# Designing a nanobody against an RNA-binding S4 domain

The surface this binder covers on its target, an RNA-binding S4 domain-containing protein, combines helix, strand and loop. Hydrophobic side chains lie there alongside aspartates and arginines.

Target sequence: MAHPDGAASDVPIRDASIRLGQFLKLAGLIDSGADAKSVISDGLVRVNGDVETRRGRQLRGGDVVVFDGRGARVTAG

Starting nanobody: QVQLVESGGGLVQPGRSLRLSCAASGYPLRLGGAAWYRQAPGKQRELVASIDAGGTIEYADSVKGRFTISRDNGKNTVYLQMNSLKPEDTAVYYCNVGREEYWGQGTQVTVSS

A model of the two together, with the target as the first chain:
């Protein structure tokens, strides 16, 4: 099932990159780092349309993360 | 892997109540939303009730005041309390999470004299 074509919220990061698990929390898609490990390892998170199971995946400006149909795009801070 | 198991359907008389349950595994309901859809024979599947990740609830007009969606995050389960059932509520009811991505097998609700 395709996600709705909606505005992914822009979420600025301070550095050139951020780990996926940290970004999920920064973007408000999850509550805690323990949640990040679980939802990522269970295959519930997509990066640029593809399922990502590595919590440590590095994200850079332009990358789009989706969980539960909610999207967040990494932007420069 | 996400699995959704609905229960609580059945045959009841008009005016009676049923409570549907959907036990989710592999999907944390406290972080994501859930919804109930239904499909009557020959009709398209329609949204009945939804609760989003932030707790905002929506109902179809045809069920407002009679149905209540709720969730128990500790049991990772979403419910649909269906009161004052009418023959028009007869349908297969489906649990959905992930904004239409994951579906249960459905549970039949039949309201008949």
């Amino acid at each position: 099932m395709a996600h709705p074509d909606g505005a992914a919220s822009d979420v600025p990061i301070r550095d050139a990159s951020i780990r996926l698990g940290q970004f999920l929390k920064l973007a408000g898609l999850i509550d805690s780092g323990a949640d990040a490990k679980s939802v990522i390892s269970d295959g519930l998170v997509r990066v640029n349309g593809d399922v990502e199971t590595r919590r440590g995946r590095q994200l850079r400006g332009g990358d789009v993360v989706v969980f539960d149909g909610r999207g967040a795009r990494v932007t420069a801070g | 892997q996400v699995q959704l198991v609905e229960s609580g359907g059945g045959l009841v008389q008009p005016g009676r109540s049923l409570r549907l349950s959907c036990a989710a595994s592999g999907y944390p309901l406290r972080l994501g939303g859930a919804a109930w859809y239904r499909q009557a024979p020959g009709k398209q599947r329609e949204l009945v009730a939804s609760i989003d990740a932030g707790g905002t609830i929506e109902y179809a007009d045809s069920v407002k005041g009679r149905f209540t969606i709720s969730r128990d995050n500790g049991k990772n389960t979403v419910y649909l309390q269906m009161n004052s059932l009418k023959p028009e509520d007869t349908a297969v009811y489906y649990c959905n999470v992930g904004r239409e991505e994951y579906w249960g097998q459905g549970t039949q609700v039949t309201v008949s004299s």

Numbering runs sequentially along each chain, without an antibody numbering scheme. The site comprises the target's helical Asp35 and Val39, strand residues Phe67 and Arg70, and loop residues Ile30, Leu44, Arg46, Asp68 and Gly69.

All structures and binding outcomes here are computed rather than measured. Each round edits the reference, the best binder design so far, beginning with the starting nanobody. CDR1, CDR2 and CDR3 are its binding loops.

## Round 1

What would you expect from Glu100→Lys + Glu101→Ala?

Prediction: Expect much weaker binding.

In the reference's CDR3, Glu100 grazes target Met1 and Glu101 forms a salt bridge with target Arg46. The edits remove both negative charges and add a positive one, and the variant has no reliable pose. Losing the bridge may contribute, but this pair cannot separate the causes.

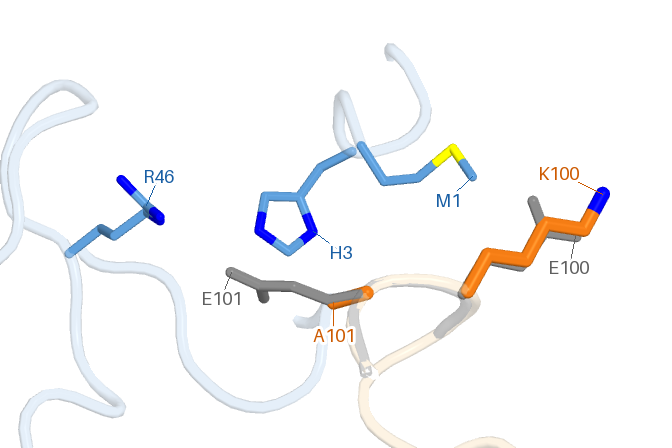
Glu100→Lys + Glu101→Ala overlaid on the reference pose near target Met1, His3 and Arg46, with old side chains gray, new ones orange and target residues blue. In every panel, a dashed line is a polar contact in that particular model; the description keeps to bonds found in a majority of the models.

## Round 2

How does Ala53→Ser affect the thermodynamic favourability of binding?

Prediction: It goes down.

Ala53, in CDR2, only brushes target Asp68 and Arg70. Serine adds a small hydroxyl, and the complex is no longer modelled with confidence. Such faint contacts do not explain the loss.

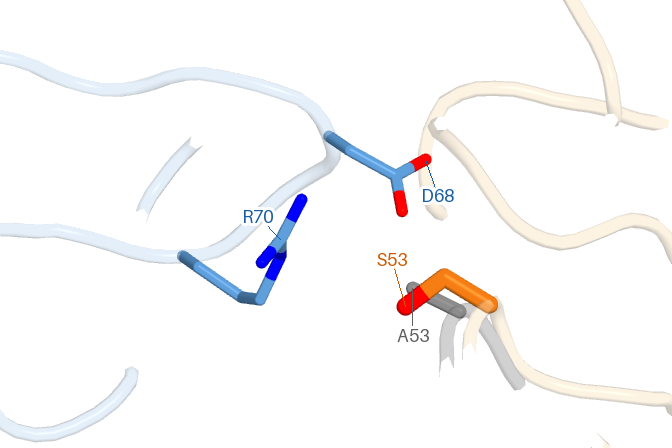
Ala53→Ser beside target Asp68 and Arg70.

## Round 3

Would Tyr27→Arg + Gly33→Asn raise or lower binding relative to the reference?

Prediction: Lower it sharply, most likely.

In CDR1, Tyr27 packs against target Leu44 and Asp68 and hydrogen-bonds to Asp68, as does the backbone of Gly33. The variant has no dependable pose. Arginine could complement the aspartate but may replace the ring's packing poorly; asparagine's share is unknown.

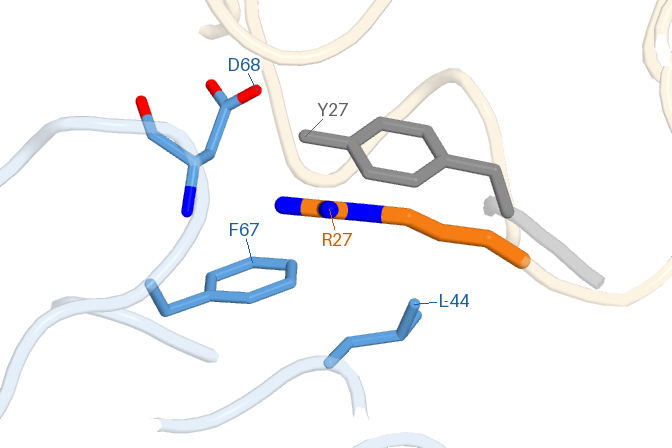
Tyr27→Arg overlaid on the reference pose near target Leu44, Phe67 and Asp68.

## Round 4

Evaluate Tyr27→His + Gly32→Asn: better binder, worse binder, or equivalent?

Prediction: A much worse binder.

Histidine offers a shorter ring for reaching target Leu44 and Asp68. Gly32, also in CDR1, scarcely contacts Asp68, but glycine allows backbone bends that other residues resist. Either change could be why no convincing pose emerges.

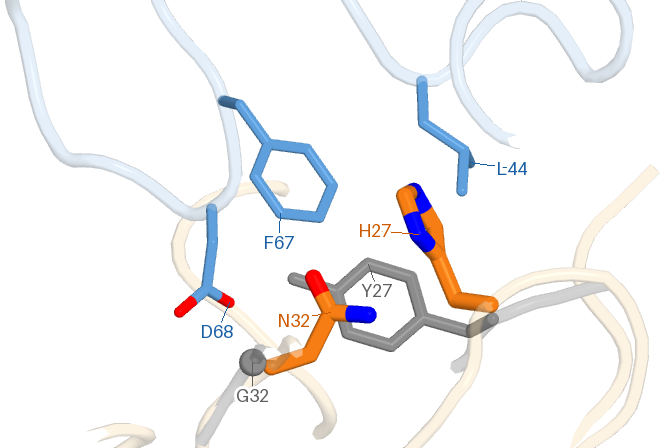
Tyr27→His + Gly32→Asn overlaid on the reference pose near target Leu44, Phe67 and Asp68.

## Round 5

What would you expect from Tyr102→Val?

Prediction: Expect far weaker binding.

Tyr102, in CDR3, rests against target Leu44. Valine is hydrophobic but much shorter, and the binder's placement becomes uncertain. The large ring probably helps cover the leucine or supports its own loop.

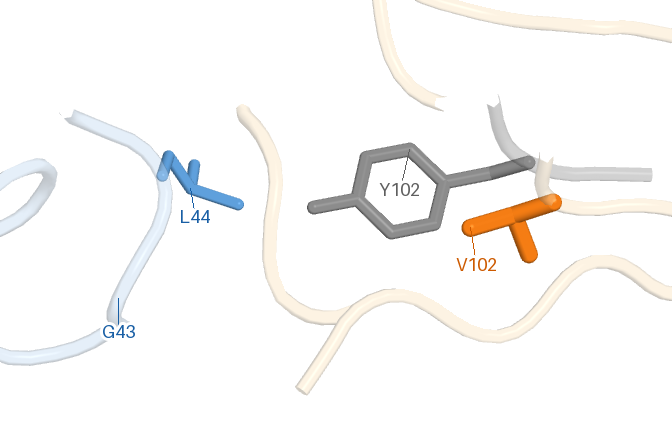
Tyr102→Val overlaid on the reference pose near target Gly43 and Leu44.

## Round 6

How does Glu100→Lys alone affect the favourability of binding?

Prediction: It falls steeply.

No reliable pose appears even with Glu101 retained, so lysine is enough to produce a loss like that of round 1. Glu100's glancing contact with target Met1 does not explain this. An added positive charge may be unwelcome near this arginine-bearing surface.

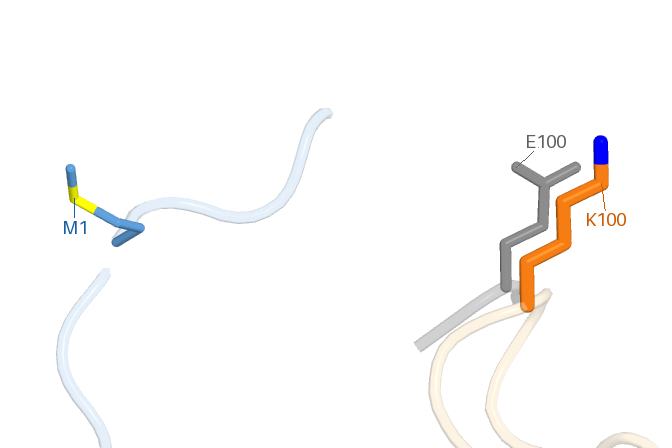
Glu100→Lys beside target Met1.

## Round 7

Would Tyr27→Thr + Leu31→Val raise or lower binding?

Prediction: Lower it greatly, most likely.

Leu31, in CDR1, packs against target Asp35 and Phe67, and its backbone hydrogen-bonds to target Arg70. Both replacements are short and branch close to the backbone, so they may fall short of the surface that Tyr27 and Leu31 cover. No trustworthy pose results.

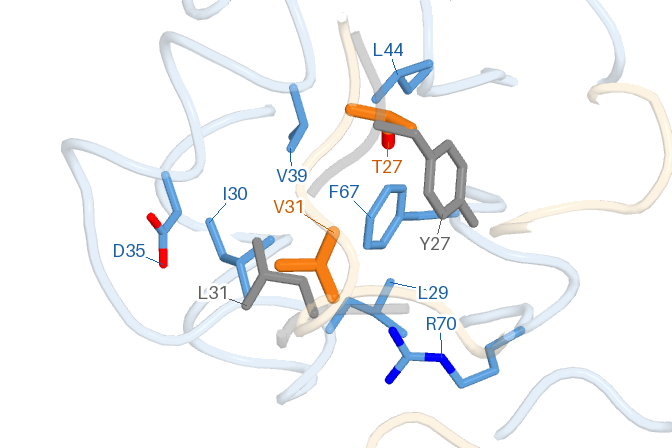
Tyr27→Thr + Leu31→Val overlaid on the reference pose near target Ile30, Asp35, Val39, Leu44, Phe67 and Arg70.

## Round 8

Evaluate Gly33→Tyr + Ala53→Ser: better, worse, or equivalent?

Prediction: A much better binder.

Tyr33 keeps the backbone hydrogen bond to target Asp68, while Ser53 has no lasting target contact. The binder's Arg99 gains a hydrogen bond to the backbone of Asp68. Since serine alone was unfavourable, tyrosine is the likelier source of the gain, perhaps by steadying the loops. This variant becomes the reference.

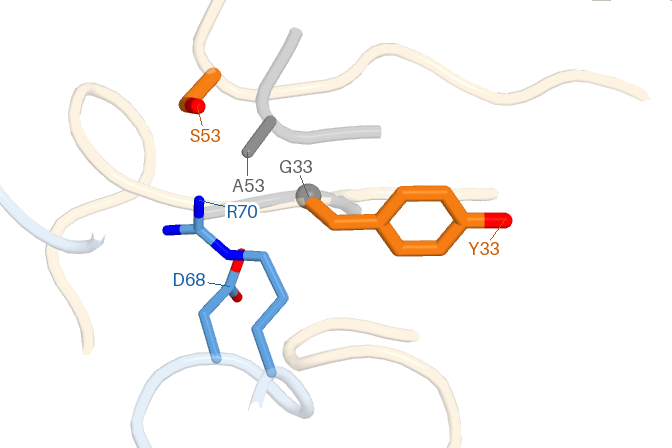
Gly33→Tyr + Ala53→Ser beside target Asp68 and Arg70.

## Round 9

What would you expect from Pro28→Tyr + Arg99→Tyr?

Prediction: Expect much weaker binding.

Pro28, in CDR1, packs against target Leu44. Arg99, in CDR3, lies on target Asp68 and Gly69 and bonds to the Asp68 backbone, despite the like charge of target Arg70 nearby. The variant finds no credible pose, perhaps for want of proline's rigidity, arginine's bonding, or both.

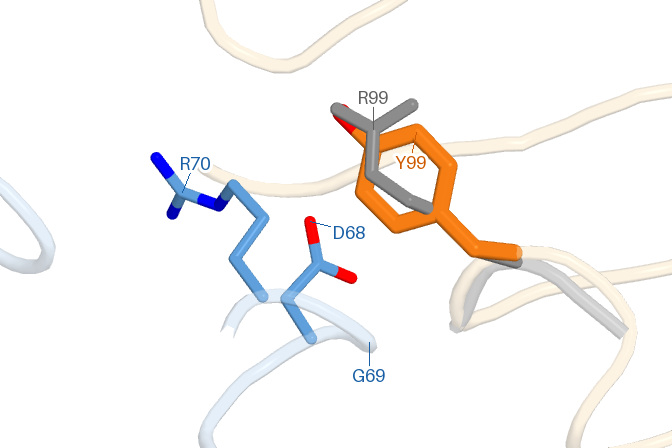
Arg99→Tyr overlaid on the reference pose near target Asp68, Gly69 and Arg70.

## Round 10

How does Tyr27→Leu + Gly32→Glu affect the favourability of binding?

Prediction: It drops a long way.

Leucine could pack against target Leu44 but lacks a group to replace Tyr27's hydrogen bond to target Asp68. Glutamate puts a negative charge where Gly32 skims that same aspartate. Either could account for the absence of a dependable pose.

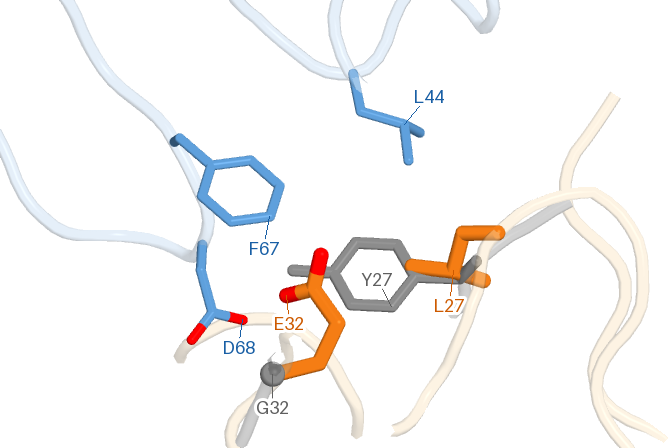
Tyr27→Leu + Gly32→Glu overlaid on the reference pose near target Leu44, Phe67 and Asp68.

## Round 11

Would Ala34→Thr raise or lower binding?

Prediction: Raise it, most likely.

Neither residue at this CDR1 position contacts the target consistently, and the binder's Arg99 loses its packing against target Asp68. The contacts therefore do not explain the gain. Threonine suits extended backbones and may support the loop from within. The edit joins the reference.

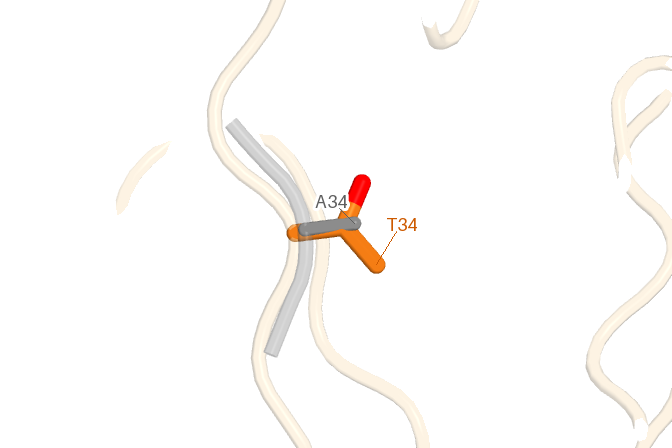
Ala34→Thr, with no target residue close enough to be drawn.

## Round 12

Evaluate Ser53→Gln + Glu100→Gly: better, worse, or equivalent?

Prediction: A better binder.

Ser53 makes no sustained target contact, whereas the longer, neutral Gln53 packs against target Arg70. Position 100 has no steady contact before or after. The new packing is a plausible cause, though glycine may also help CDR3 settle. Both edits are carried forward.

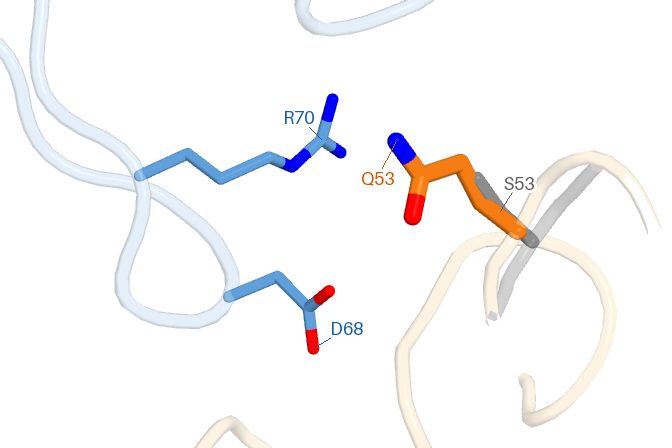
Ser53→Gln beside target Asp68 and Arg70.

## Round 13

What would you expect from Arg30→Leu + Glu101→Asp?

Prediction: Expect far weaker binding.

Arg30, in CDR1, forms a salt bridge with target Asp35, which leucine cannot make. Glu101 by now only grazes target Arg46, and aspartate keeps its charge with less reach. The variant cannot be placed reliably; the lost bridge is the more obvious suspect.

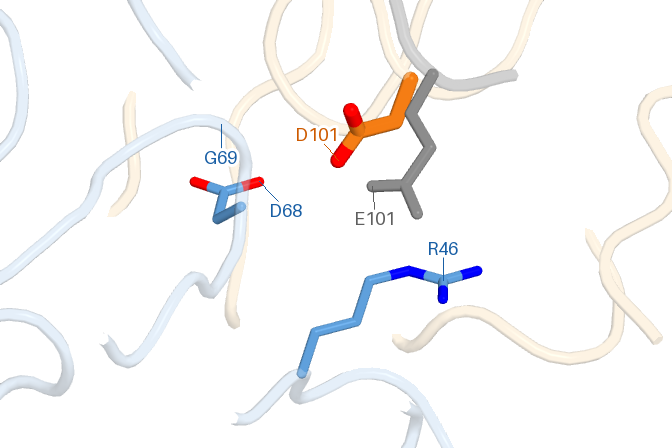
Glu101→Asp near target Arg46, Asp68 and Gly69.

## Round 14

How does Leu31→Thr + Gly32→Arg affect the favourability of binding?

Prediction: It goes down sharply.

Threonine is shorter and more polar than the leucine lying on target Asp35 and Phe67. Arginine might attract target Asp68, which Gly32 just brushes, but could crowd the loop. With no convincing pose, neither explanation can be singled out.

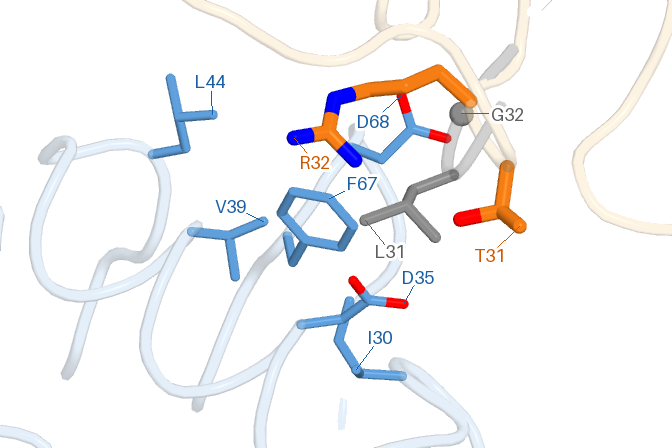
Leu31→Thr + Gly32→Arg overlaid on the reference pose near target Ile30, Asp35, Val39, Leu44, Phe67 and Asp68.

## Round 15

Would Arg30→Leu alone raise or lower binding?

Prediction: Lower it substantially, most likely.

The salt bridge to target Asp35 disappears, and Leu30 finds no stable contact. The binder's Leu31 also loses its packing on target Asp35 and Phe67, and Tyr27 its packing on target Asp68. The bridge seems to hold much of CDR1 in place, and this edit could account for round 13 by itself.

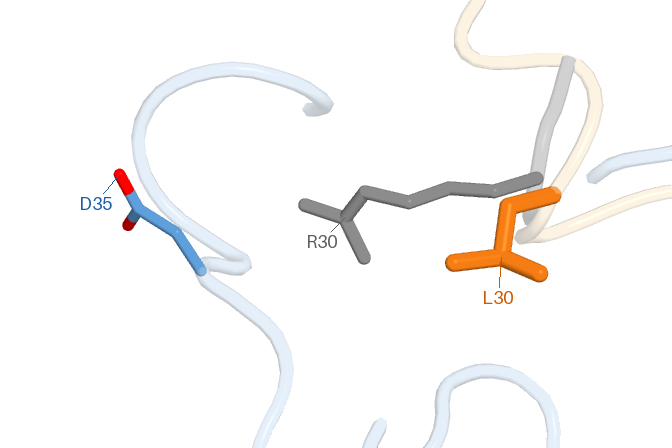
Arg30→Leu beside target Asp35.

## Round 16

Evaluate Tyr33→Ser + Arg99→Gly: better, worse, or equivalent?

Prediction: A far worse binder.

In this reference, Arg99 makes a salt bridge and a backbone-directed hydrogen bond with target Asp68 and packs on target Gly69 and Arg70. Glycine keeps only faint contact, and the binder's Tyr27 stops packing on Asp68. Ser33 retains its backbone bond to Asp68 and adds a side-chain bond, while the binder's Glu101 regains its bridge to target Arg46. These gains apparently cannot offset losing the two large side chains.

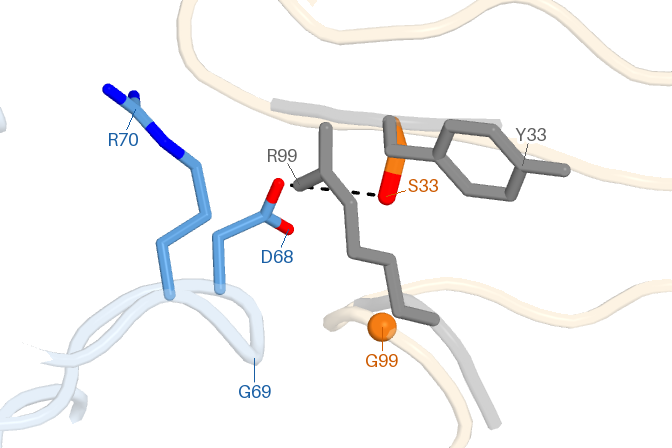
Tyr33→Ser + Arg99→Gly beside target Asp68, Gly69 and Arg70.

## Round 17

What would you expect from Thr34→Lys + Gln53→Ser?

Prediction: Expect weaker binding.

Lys34, like threonine, has no steady target contact. Ser53 merely brushes target Asp68 and Arg70, giving up glutamine's packing on Arg70. The binder's Arg99 loses its salt bridge to Asp68, although Glu101 gains one to target Arg46. This fits a useful role for Gln53, but lysine may share the responsibility.

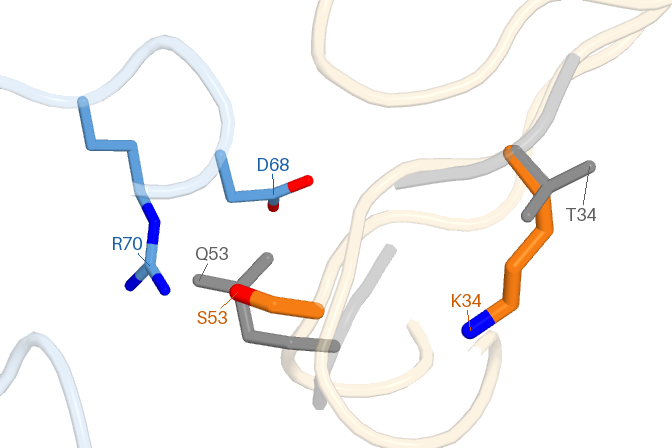
Thr34→Lys + Gln53→Ser with target Asp68 and Arg70.

## Round 18

How does Tyr33→Arg + Gly98→Tyr affect the favourability of binding?

Prediction: It falls markedly.

Arg33 keeps the backbone bond to target Asp68. In CDR3, Gly98 hardly meets target Asp68 and Gly69, whereas Tyr98 packs on target Leu44, Phe67 and Asp68 and bonds to the Leu44 backbone. The binder's Val2, Tyr27 and Pro28 gain packing on target Leu44, Phe67 and Val39, respectively. Yet Tyr27 loses its packing on target Asp68, and binder Arg99 its packing on target Arg70. The added contacts may come with a poorer overall fit, or losing the ring at 33 may outweigh them.

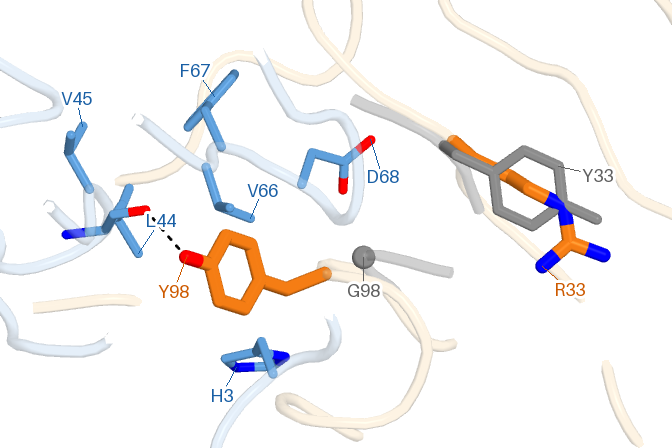
Tyr33→Arg + Gly98→Tyr near target Leu44, Val45, Val66, Phe67 and Asp68.

## Round 19

Would Tyr27→His alone raise or lower binding?

Prediction: Lower it, most likely.

Histidine preserves the packing on target Leu44 and the hydrogen bond to target Asp68, but no longer packs against Asp68. Tyrosine's larger ring probably fills this spot better.

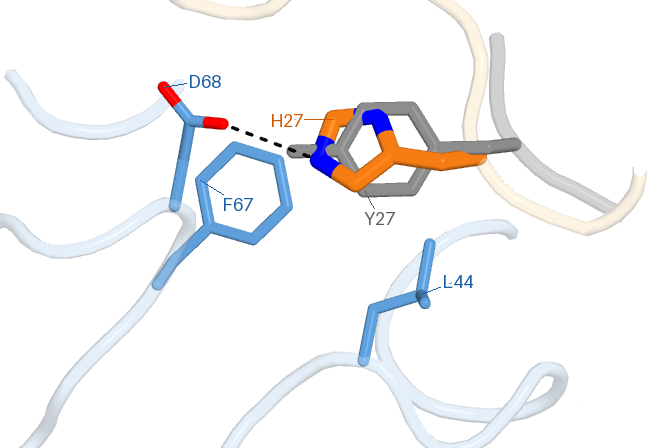
Tyr27→His beside target Leu44, Phe67 and Asp68.

## The resulting design

The best design comes from round 12 and differs from the start by Gly33→Tyr + Ala34→Thr + Ala53→Gln + Glu100→Gly. It is predicted to bind far better than the starting nanobody, with a confidently modelled interface.

Final sequence: QVQLVESGGGLVQPGRSLRLSCAASGYPLRLGYTAWYRQAPGKQRELVASIDQGGTIEYADSVKGRFTISRDNGKNTVYLQMNSLKPEDTAVYYCNVGRGEYWGQGTQVTVSS

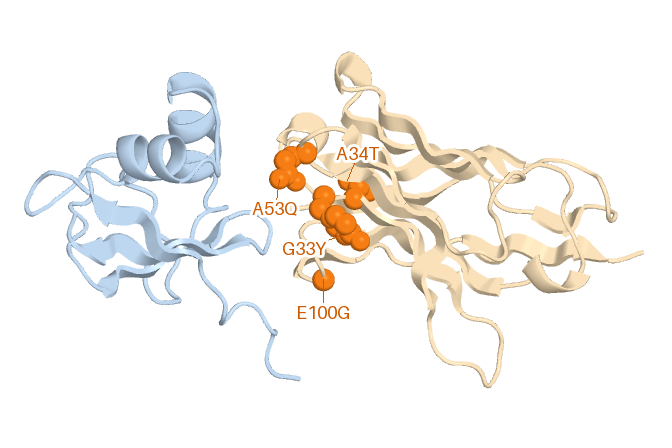
The final complex, with the target pale blue, the binder pale orange and side chains that differ from the start as orange spheres.

## What this target wants from a binder

The predictions favor a binder that surrounds target Asp68. Tyrosine at binder position 27 packs and hydrogen-bonds there while covering target Leu44, arginine at 99 adds a salt bridge and a hydrogen bond, and position 33 bonds through its backbone, with tyrosine the best side chain seen.

Beside this cluster, they favor arginine at binder position 30 to pair with target Asp35, hydrophobic leucine at 31 against target Phe67, and a long, neutral glutamine at 53 against target Arg70. Threonine at 34 appears to help indirectly. The preferences at 31, 53 and 99 rest largely on paired edits and are less certain.

On the binder, the predictions argue against removing the charge at 30, shrinking Tyr27 or Tyr102, and placing lysine at 100. Gly32 and Gly98 are also safer left small, although neither was changed alone. Extra contacts, including a bridge to target Arg46, do not rescue predicted binding in variants that loosen the hold on target Asp68.